# Antibody Fv variants against the GIY-YIG domain of UvrC

The surface this antibody covers is made of two short helices and a neighboring strand, with exposed hydrophobic side chains set among polar and charged ones. It belongs to the GIY-YIG domain of UvrABC system protein C from Salinispora tropica. All structures and binding outcomes here are computed predictions, not laboratory measurements.

Target: ESPGVYRFRDGTGRVIYVGKARNLRNRLNSYFADPVNLHQRTRQMVFTAESVDWISVATEVEALQQEFTEIKQYDPRFNV

Starting design: VH: EVTLKESGPALVKPTQTLTLTCTFSGFSISTPGFRAGWIRQPPGKALEWLANINWDDNKHYNPSLKNRLTISKDTSKNQVVLTMTNMDPVDTATYYCARIEGFFLDVWGQGTMVTVSS VL: DIQMTQSPSSLSASVGDRVTITCLASEDIIVFLAWYQQKPGKAPKLLIYAYKNLKSGVPSRFSGSGSGTDYTLTISSLQPEDFATYYCQQSQRFPWTFGGGTKVEIK

The two are predicted to dock like this:
Amino acid sequence: ESPGVYRFRDGTGRVIYVGKARNLRNRLNSYFADPVNLHQRTRQMVFTAESVDWISVATEVEALQQEFTEIKQYDPRFNV
Amino acid sequence: EVTLKESGPALVKPTQTLTLTCTFSGFSISTPGFRAGWIRQPPGKALEWLANINWDDNKHYNPSLKNRLTISKDTSKNQVVLTMTNMDPVDTATYYCARIEGFFLDVWGQGTMVTVSS
Amino acid sequence: DIQMTQSPSSLSASVGDRVTITCLASEDIIVFLAWYQQKPGKAPKLLIYAYKNLKSGVPSRFSGSGSGTDYTLTISSLQPEDFATYYCQQSQRFPWTFGGGTKVEIK
Repeated sequence: ESPGVYRFRDGTGRVIYVGKARNLRNRLNSYFADPVNLHQRTRQMVFTAESVDWISVATEVEALQQEFTEIKQYDPRFNV
Repeated sequence: EVTLKESGPALVKPTQTLTLTCTFSGFSISTPGFRAGWIRQPPGKALEWLANINWDDNKHYNPSLKNRLTISKDTSKNQVVLTMTNMDPVDTATYYCARIEGFFLDVWGQGTMVTVSS
Repeated sequence: DIQMTQSPSSLSASVGDRVTITCLASEDIIVFLAWYQQKPGKAPKLLIYAYKNLKSGVPSRFSGSGSGTDYTLTISSLQPEDFATYYCQQSQRFPWTFGGGTKVEIK
């Protein structure tokens, strides 16, 4: 229900994907609702992930800034 | 169609080690993204998660049982194996294996009842 | 550990009734909630995944809703074949945990 940034992690706890969303619940649900419609790279990411955590932020601009910072910090293997 | 079948002893004596095997049909456990888990259910009681294993051999165990559980794969036989040490009568339960799709247990085996008694 | 509190533990209802089962998580699980149906002597069967999505082949009278810590399974018009025990389960964080179950009986 709020903007935010989420992180998919593998079994070692390493961040493998960072994403942002206007609505965290809707975005996270989209990964699981119909997996056959996911792009192959996205499906591989979801199959590799073993945990998800998130941070809610006040605005979409903050979500974008946070996402950029975290992609730079973690260099996640499934982000382009 | 994907099916799973648990196998192992129906009766185990206290302190013995239980080994259960889950055989997959219609799906190769070598497939990238493969995940499976074990769940047990004591008679008349709720389900309890035991362990997961992934295609890349990453594993997670229920911490209340971690020192007693070992999960592994035998890809040549298309099997997932659970070993549980130091069995006790309180471990009497039906043991299920299940395939994990995403974060959810989408296909279950029929279960195997294991009784622990003298 | 995330504890799942399921209520009621049992209920009786008539064919055609709307049935609601509640599951409370001790922490925010956002979308990582599943519902399973288990008939006597059988393995559990996945009904609903990611809190609201019906598994293929599950009748449309079943629905899931909720958010954060509060989740609900609804059977809009109870049928005789819906006699079973229902479990919720969170997969947000290890260890994965199940609710205590709700036994649904047909009057």

Binder residues are labeled VH or VL, and numbering runs sequentially along each chain rather than following an antibody scheme. Each variant is made from the best design so far and compared with it.

## 1. VL Q to K at position 92

VL Q92, in CDR-L3, rests against target W54. The lysine variant is predicted to bind about as tightly as the starting design, so the mutation is not carried forward.

Lysine lies against the same tryptophan. Both side chains have a flexible stretch of methylene groups, which probably supplies the contact whatever the charge at the tip.

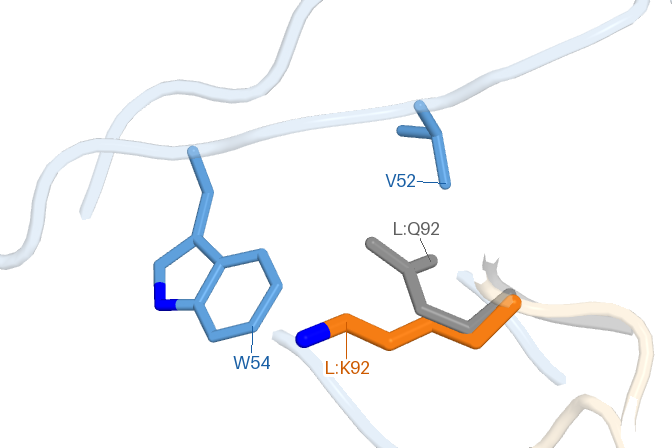
VL Q to K at position 92, with the old side chain in gray, the new one in orange, and target V52 and W54 in blue. These views use one predicted model apiece and draw its polar contacts as dashes; the discussion ignores those that don't recur across predictions.

## 2. VL Q to R at position 92

The same glutamine beside target W54 now becomes arginine. Versus the starting design, this variant is expected to bind about equally well, and glutamine stays.

Arginine only grazes the target strand from S51 to W54. Close packing on W54 therefore seems dispensable at this position, unless small adjustments elsewhere make up for it.

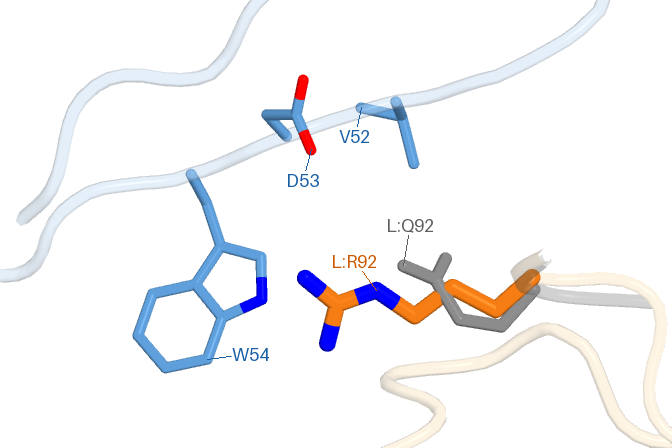
VL Q to R at position 92, with target V52, D53 and W54.

## 3. VH G to R at position 33

VH G33, in CDR-H1, makes only glancing contact with target F47. Where arginine replaces it, predicted affinity is essentially preserved, and the mutation is not kept.

The new side chain reaches target Q44, F47 and T48, but also brings its positive charge near target R77. The added contact may be offset by repulsion, or may simply be worth little.

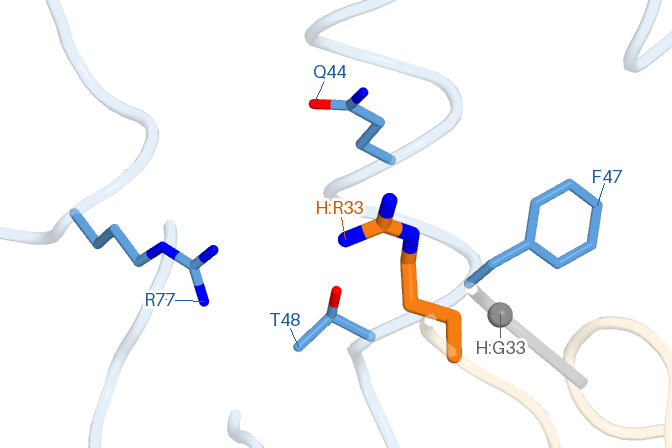
VH G to R at position 33, with target Q44, F47, T48 and R77.

## 4. VL I to V at position 30

VL I30, in CDR-L1, nestles among target L24, R25, L28 and W54, and its backbone hydrogen bonds to that arginine. The valine variant is predicted to bind less tightly than the starting design and is set aside.

Its pose is too uncertain for contacts to be read. Valine is one carbon shorter than isoleucine and plausibly leaves this largely hydrophobic patch underfilled.

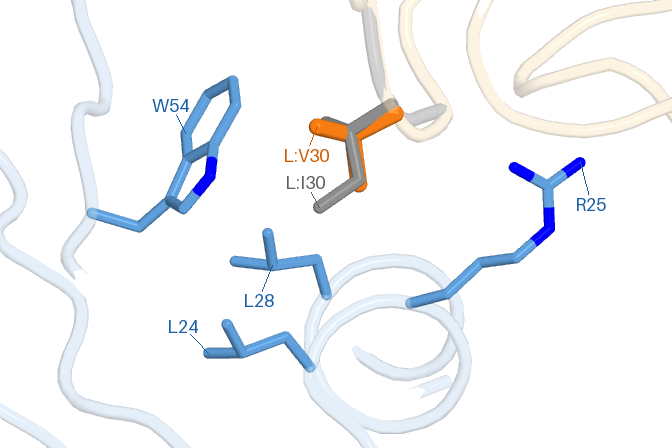
VL I to V at position 30, with target L24, R25, L28 and W54.

## 5. VL F to R at position 32

VL F32, also in CDR-L1, presses against target F32 and V52. Versus the starting design, the arginine variant is predicted to bind far worse and is dropped.

No reliable structure of the complex emerges. A likely cause is that a charged group, which is costly to remove from water, replaces a ring that faces nonpolar side chains.

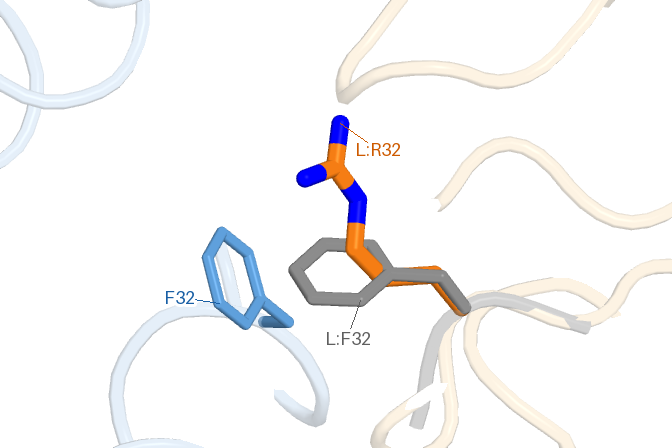
VL F to R at position 32, with target F32 and the old binder laid onto the new pose.

## 6. VL F to L at position 32

Leucine now replaces the same ring next to target F32 and V52. With this mutation, computed affinity falls sharply, so phenylalanine remains.

The binder again cannot be placed with confidence. Since leucine is uncharged and hydrophobic, the two variants together suggest that this position needs the size and flat shape of an aromatic ring.

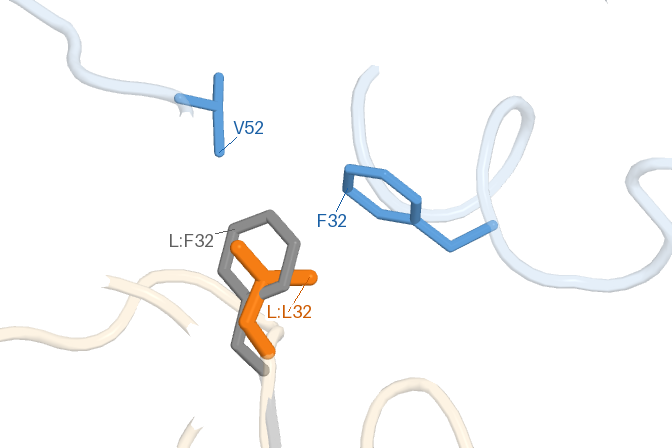
VL F to L at position 32, with target F32 and V52.

## 7. VH F to M at position 104

VH F104 contacts target F32 from CDR-H3. The modelled complex with the methionine variant is much weaker than that with the starting design, and the mutation is discarded.

There is no dependable pose to inspect. Methionine is nonpolar but narrow and flexible, so it probably cannot stand in for a broad, rigid ring against the target's phenylalanine.

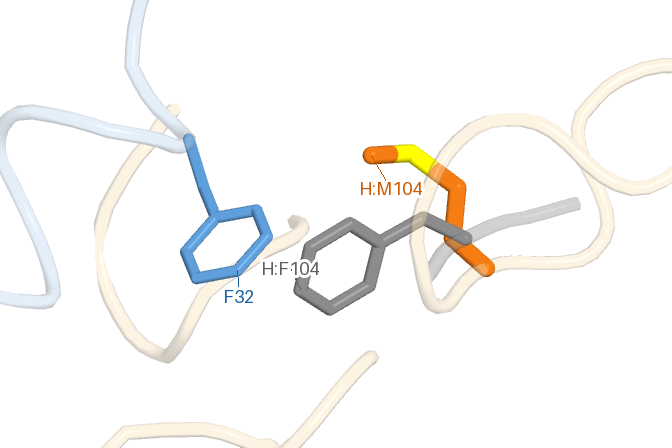
VH F to M at position 104, with target F32.

## 8. VH G to P at position 102

VH G102, in CDR-H3, has no consistent contact with the target. Versus the starting design, the proline variant is predicted to bind far better, and it becomes the best design so far.

The proline ring sits against target F32 and V46, and VL V31 also reaches target F32. Proline likely helps by filling hydrophobic space that glycine leaves empty. It also restricts the backbone, which may reduce the cost of ordering the loop on binding.

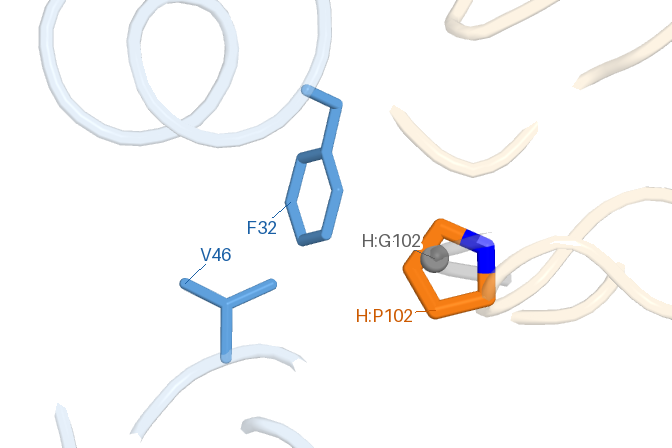
VH G to P at position 102, with target F32 and V46.

## 9. VH R to K at position 35

VH R35, in CDR-H1, only brushes target A49 and E50. Where lysine takes its place, predicted affinity climbs, and the mutation is carried forward with VH P102.

Lysine donates a hydrogen bond to the backbone of target A49, while VH N58 loses its hydrogen bonds to target G11 and E50. The compact amine may fit here better than arginine's wide guanidinium group. That explanation is tentative, since arginine makes the same backbone bond in some earlier variants.

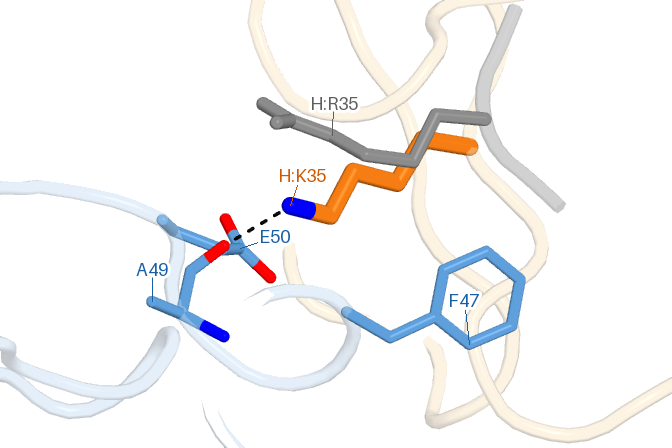
VH R to K at position 35, with target F47, A49 and E50.

## 10. VL Q to W at position 92

In the best design so far, VL Q92 touches target W54 and also hydrogen bonds to the backbone of target V52. The tryptophan variant is predicted to bind much less tightly than that design and is not kept.

Tryptophan lies on target V52 but has neither the hydrogen bond nor the W54 contact. Nearby, VL D28 parts from target W54, VL I30 from target L28, and VH F103 from target S51, although VL D28 gains a salt bridge to target R25. Because flexible lysine and arginine are tolerated in the starting design, rigid bulk is the likelier problem.

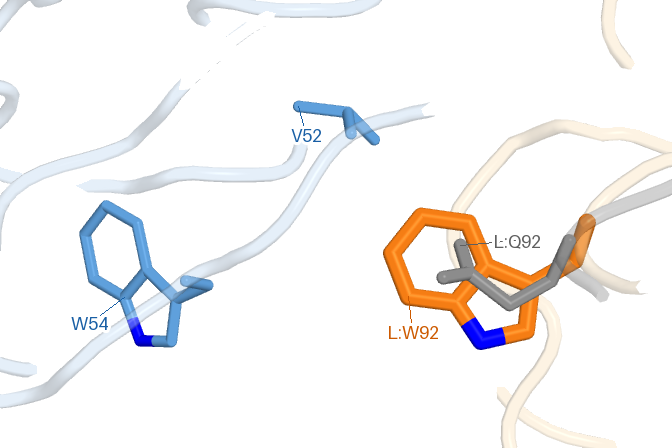
VL Q to W at position 92, with target V52 and W54.

## 11. VH F to W at position 104

VH F104, whose ring meets target F32, now becomes tryptophan. Versus the best design so far, this variant is expected to bind better, and the mutation joins VH K35 and P102.

Tryptophan keeps the contact with target F32. Elsewhere, VH K35 settles against target E50, and VH D56 is no longer close to that like charge. Taken with the methionine variant, this suggests that the position favors a broad aromatic face.

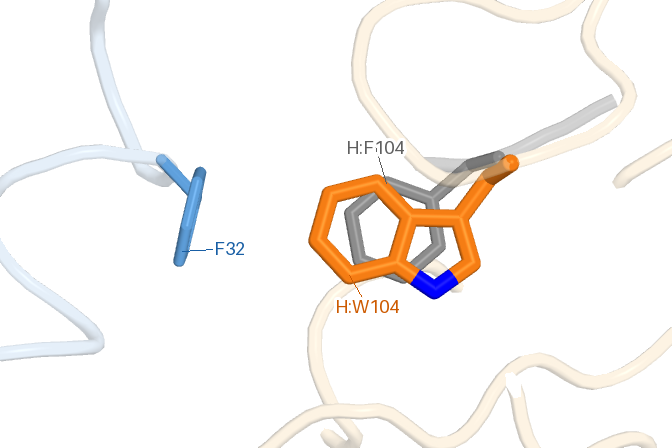
VH F to W at position 104, with target F32.

## 12. VL A to I at position 50

VL A50, in CDR-L2, is just within reach of target N29 and F32. With isoleucine here, modelled affinity drops far below that of the best design so far, so alanine stays.

Isoleucine makes fuller contact with both residues, but contacts shift across the interface. VL I30 leaves target L24, and VH K35 and N54 stop packing against target E50, while VH N58 regains hydrogen bonds. The branched side chain may act as a wedge in a space that suits only a small residue.

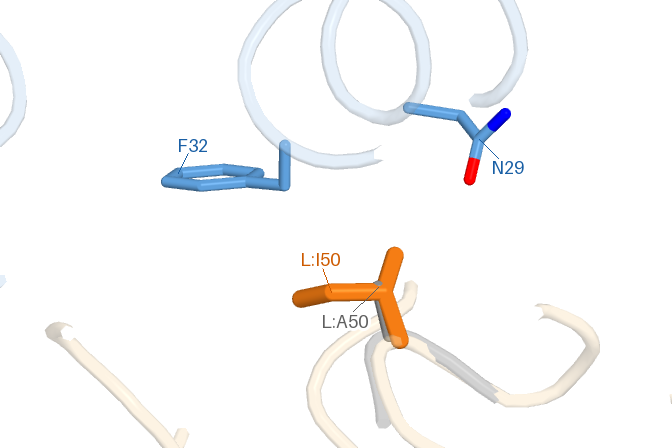
VL A to I at position 50, with target N29 and F32.

## 13. VH G to M at position 33

VH G33, still only skimming target F47, becomes methionine. The resulting complex is predicted to be about as tight as that of the best design so far, and glycine is retained.

Methionine lies along target Q44 and F47 without altering other contacts. As neither a charged nor a neutral long side chain helps, extra contact here appears to contribute little.

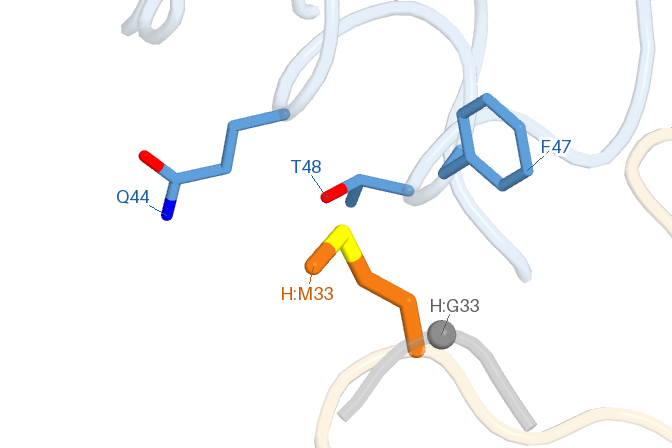
VH G to M at position 33, with target Q44, F47 and T48.

## 14. VL D to L at position 28

VL D28, in CDR-L1, leans on target W54. Versus the best design so far, the leucine variant is predicted to bind slightly worse and is not adopted.

Leucine hardly reaches the tryptophan. VL Y71 gains packing against target R25, but VH contacts with target T48, E50 and S51 are lost. The added hydrophobic surface may lack a partner, though the contacts do not clearly explain so small a difference.

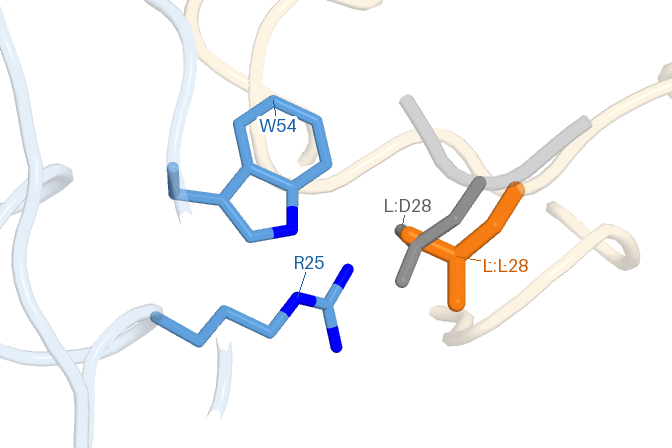
VL D to L at position 28, with target R25 and W54.

## The best design overall

Variant 11 ranks highest and is predicted to bind far better than the starting design. Its mutations are all in VH: R to K at position 35, G to P at position 102, and F to W at position 104.

Final design: VH: EVTLKESGPALVKPTQTLTLTCTFSGFSISTPGFKAGWIRQPPGKALEWLANINWDDNKHYNPSLKNRLTISKDTSKNQVVLTMTNMDPVDTATYYCARIEPFWLDVWGQGTMVTVSS VL: DIQMTQSPSSLSASVGDRVTITCLASEDIIVFLAWYQQKPGKAPKLLIYAYKNLKSGVPSRFSGSGSGTDYTLTISSLQPEDFATYYCQQSQRFPWTFGGGTKVEIK

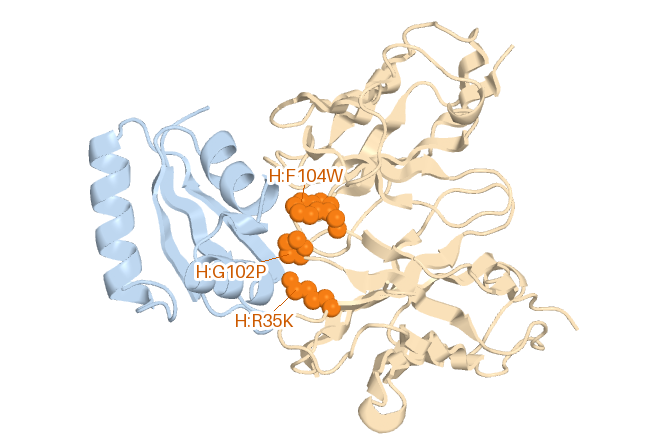
The whole final complex, with the target in pale blue, the binder in pale orange, and the side chains that differ from the start as orange spheres.

## What this target wants from a binder

The predictions favor a closely fitted cluster of rings around target F32, supplied by VH P102, F103 and W104 and by VL F32. Proline is strongly preferred to glycine at VH 102, and tryptophan is preferred to phenylalanine at VH 104. On the adjacent patch around target L24, L28 and W54, VL 30 does better with isoleucine than with valine.

Along target A49 to W54, the predictions favor slender polar side chains that can hydrogen bond to the backbone, namely lysine at VH 35 and glutamine at VL 92, where lysine and arginine are also tolerated. Long side chains at VH 33 and leucine at VL 28 bring no predicted gain. The main things to avoid are removing the aromatic ring at VL 32 or VH 104, and adding rigid or branched bulk at VL 92 or VL 50.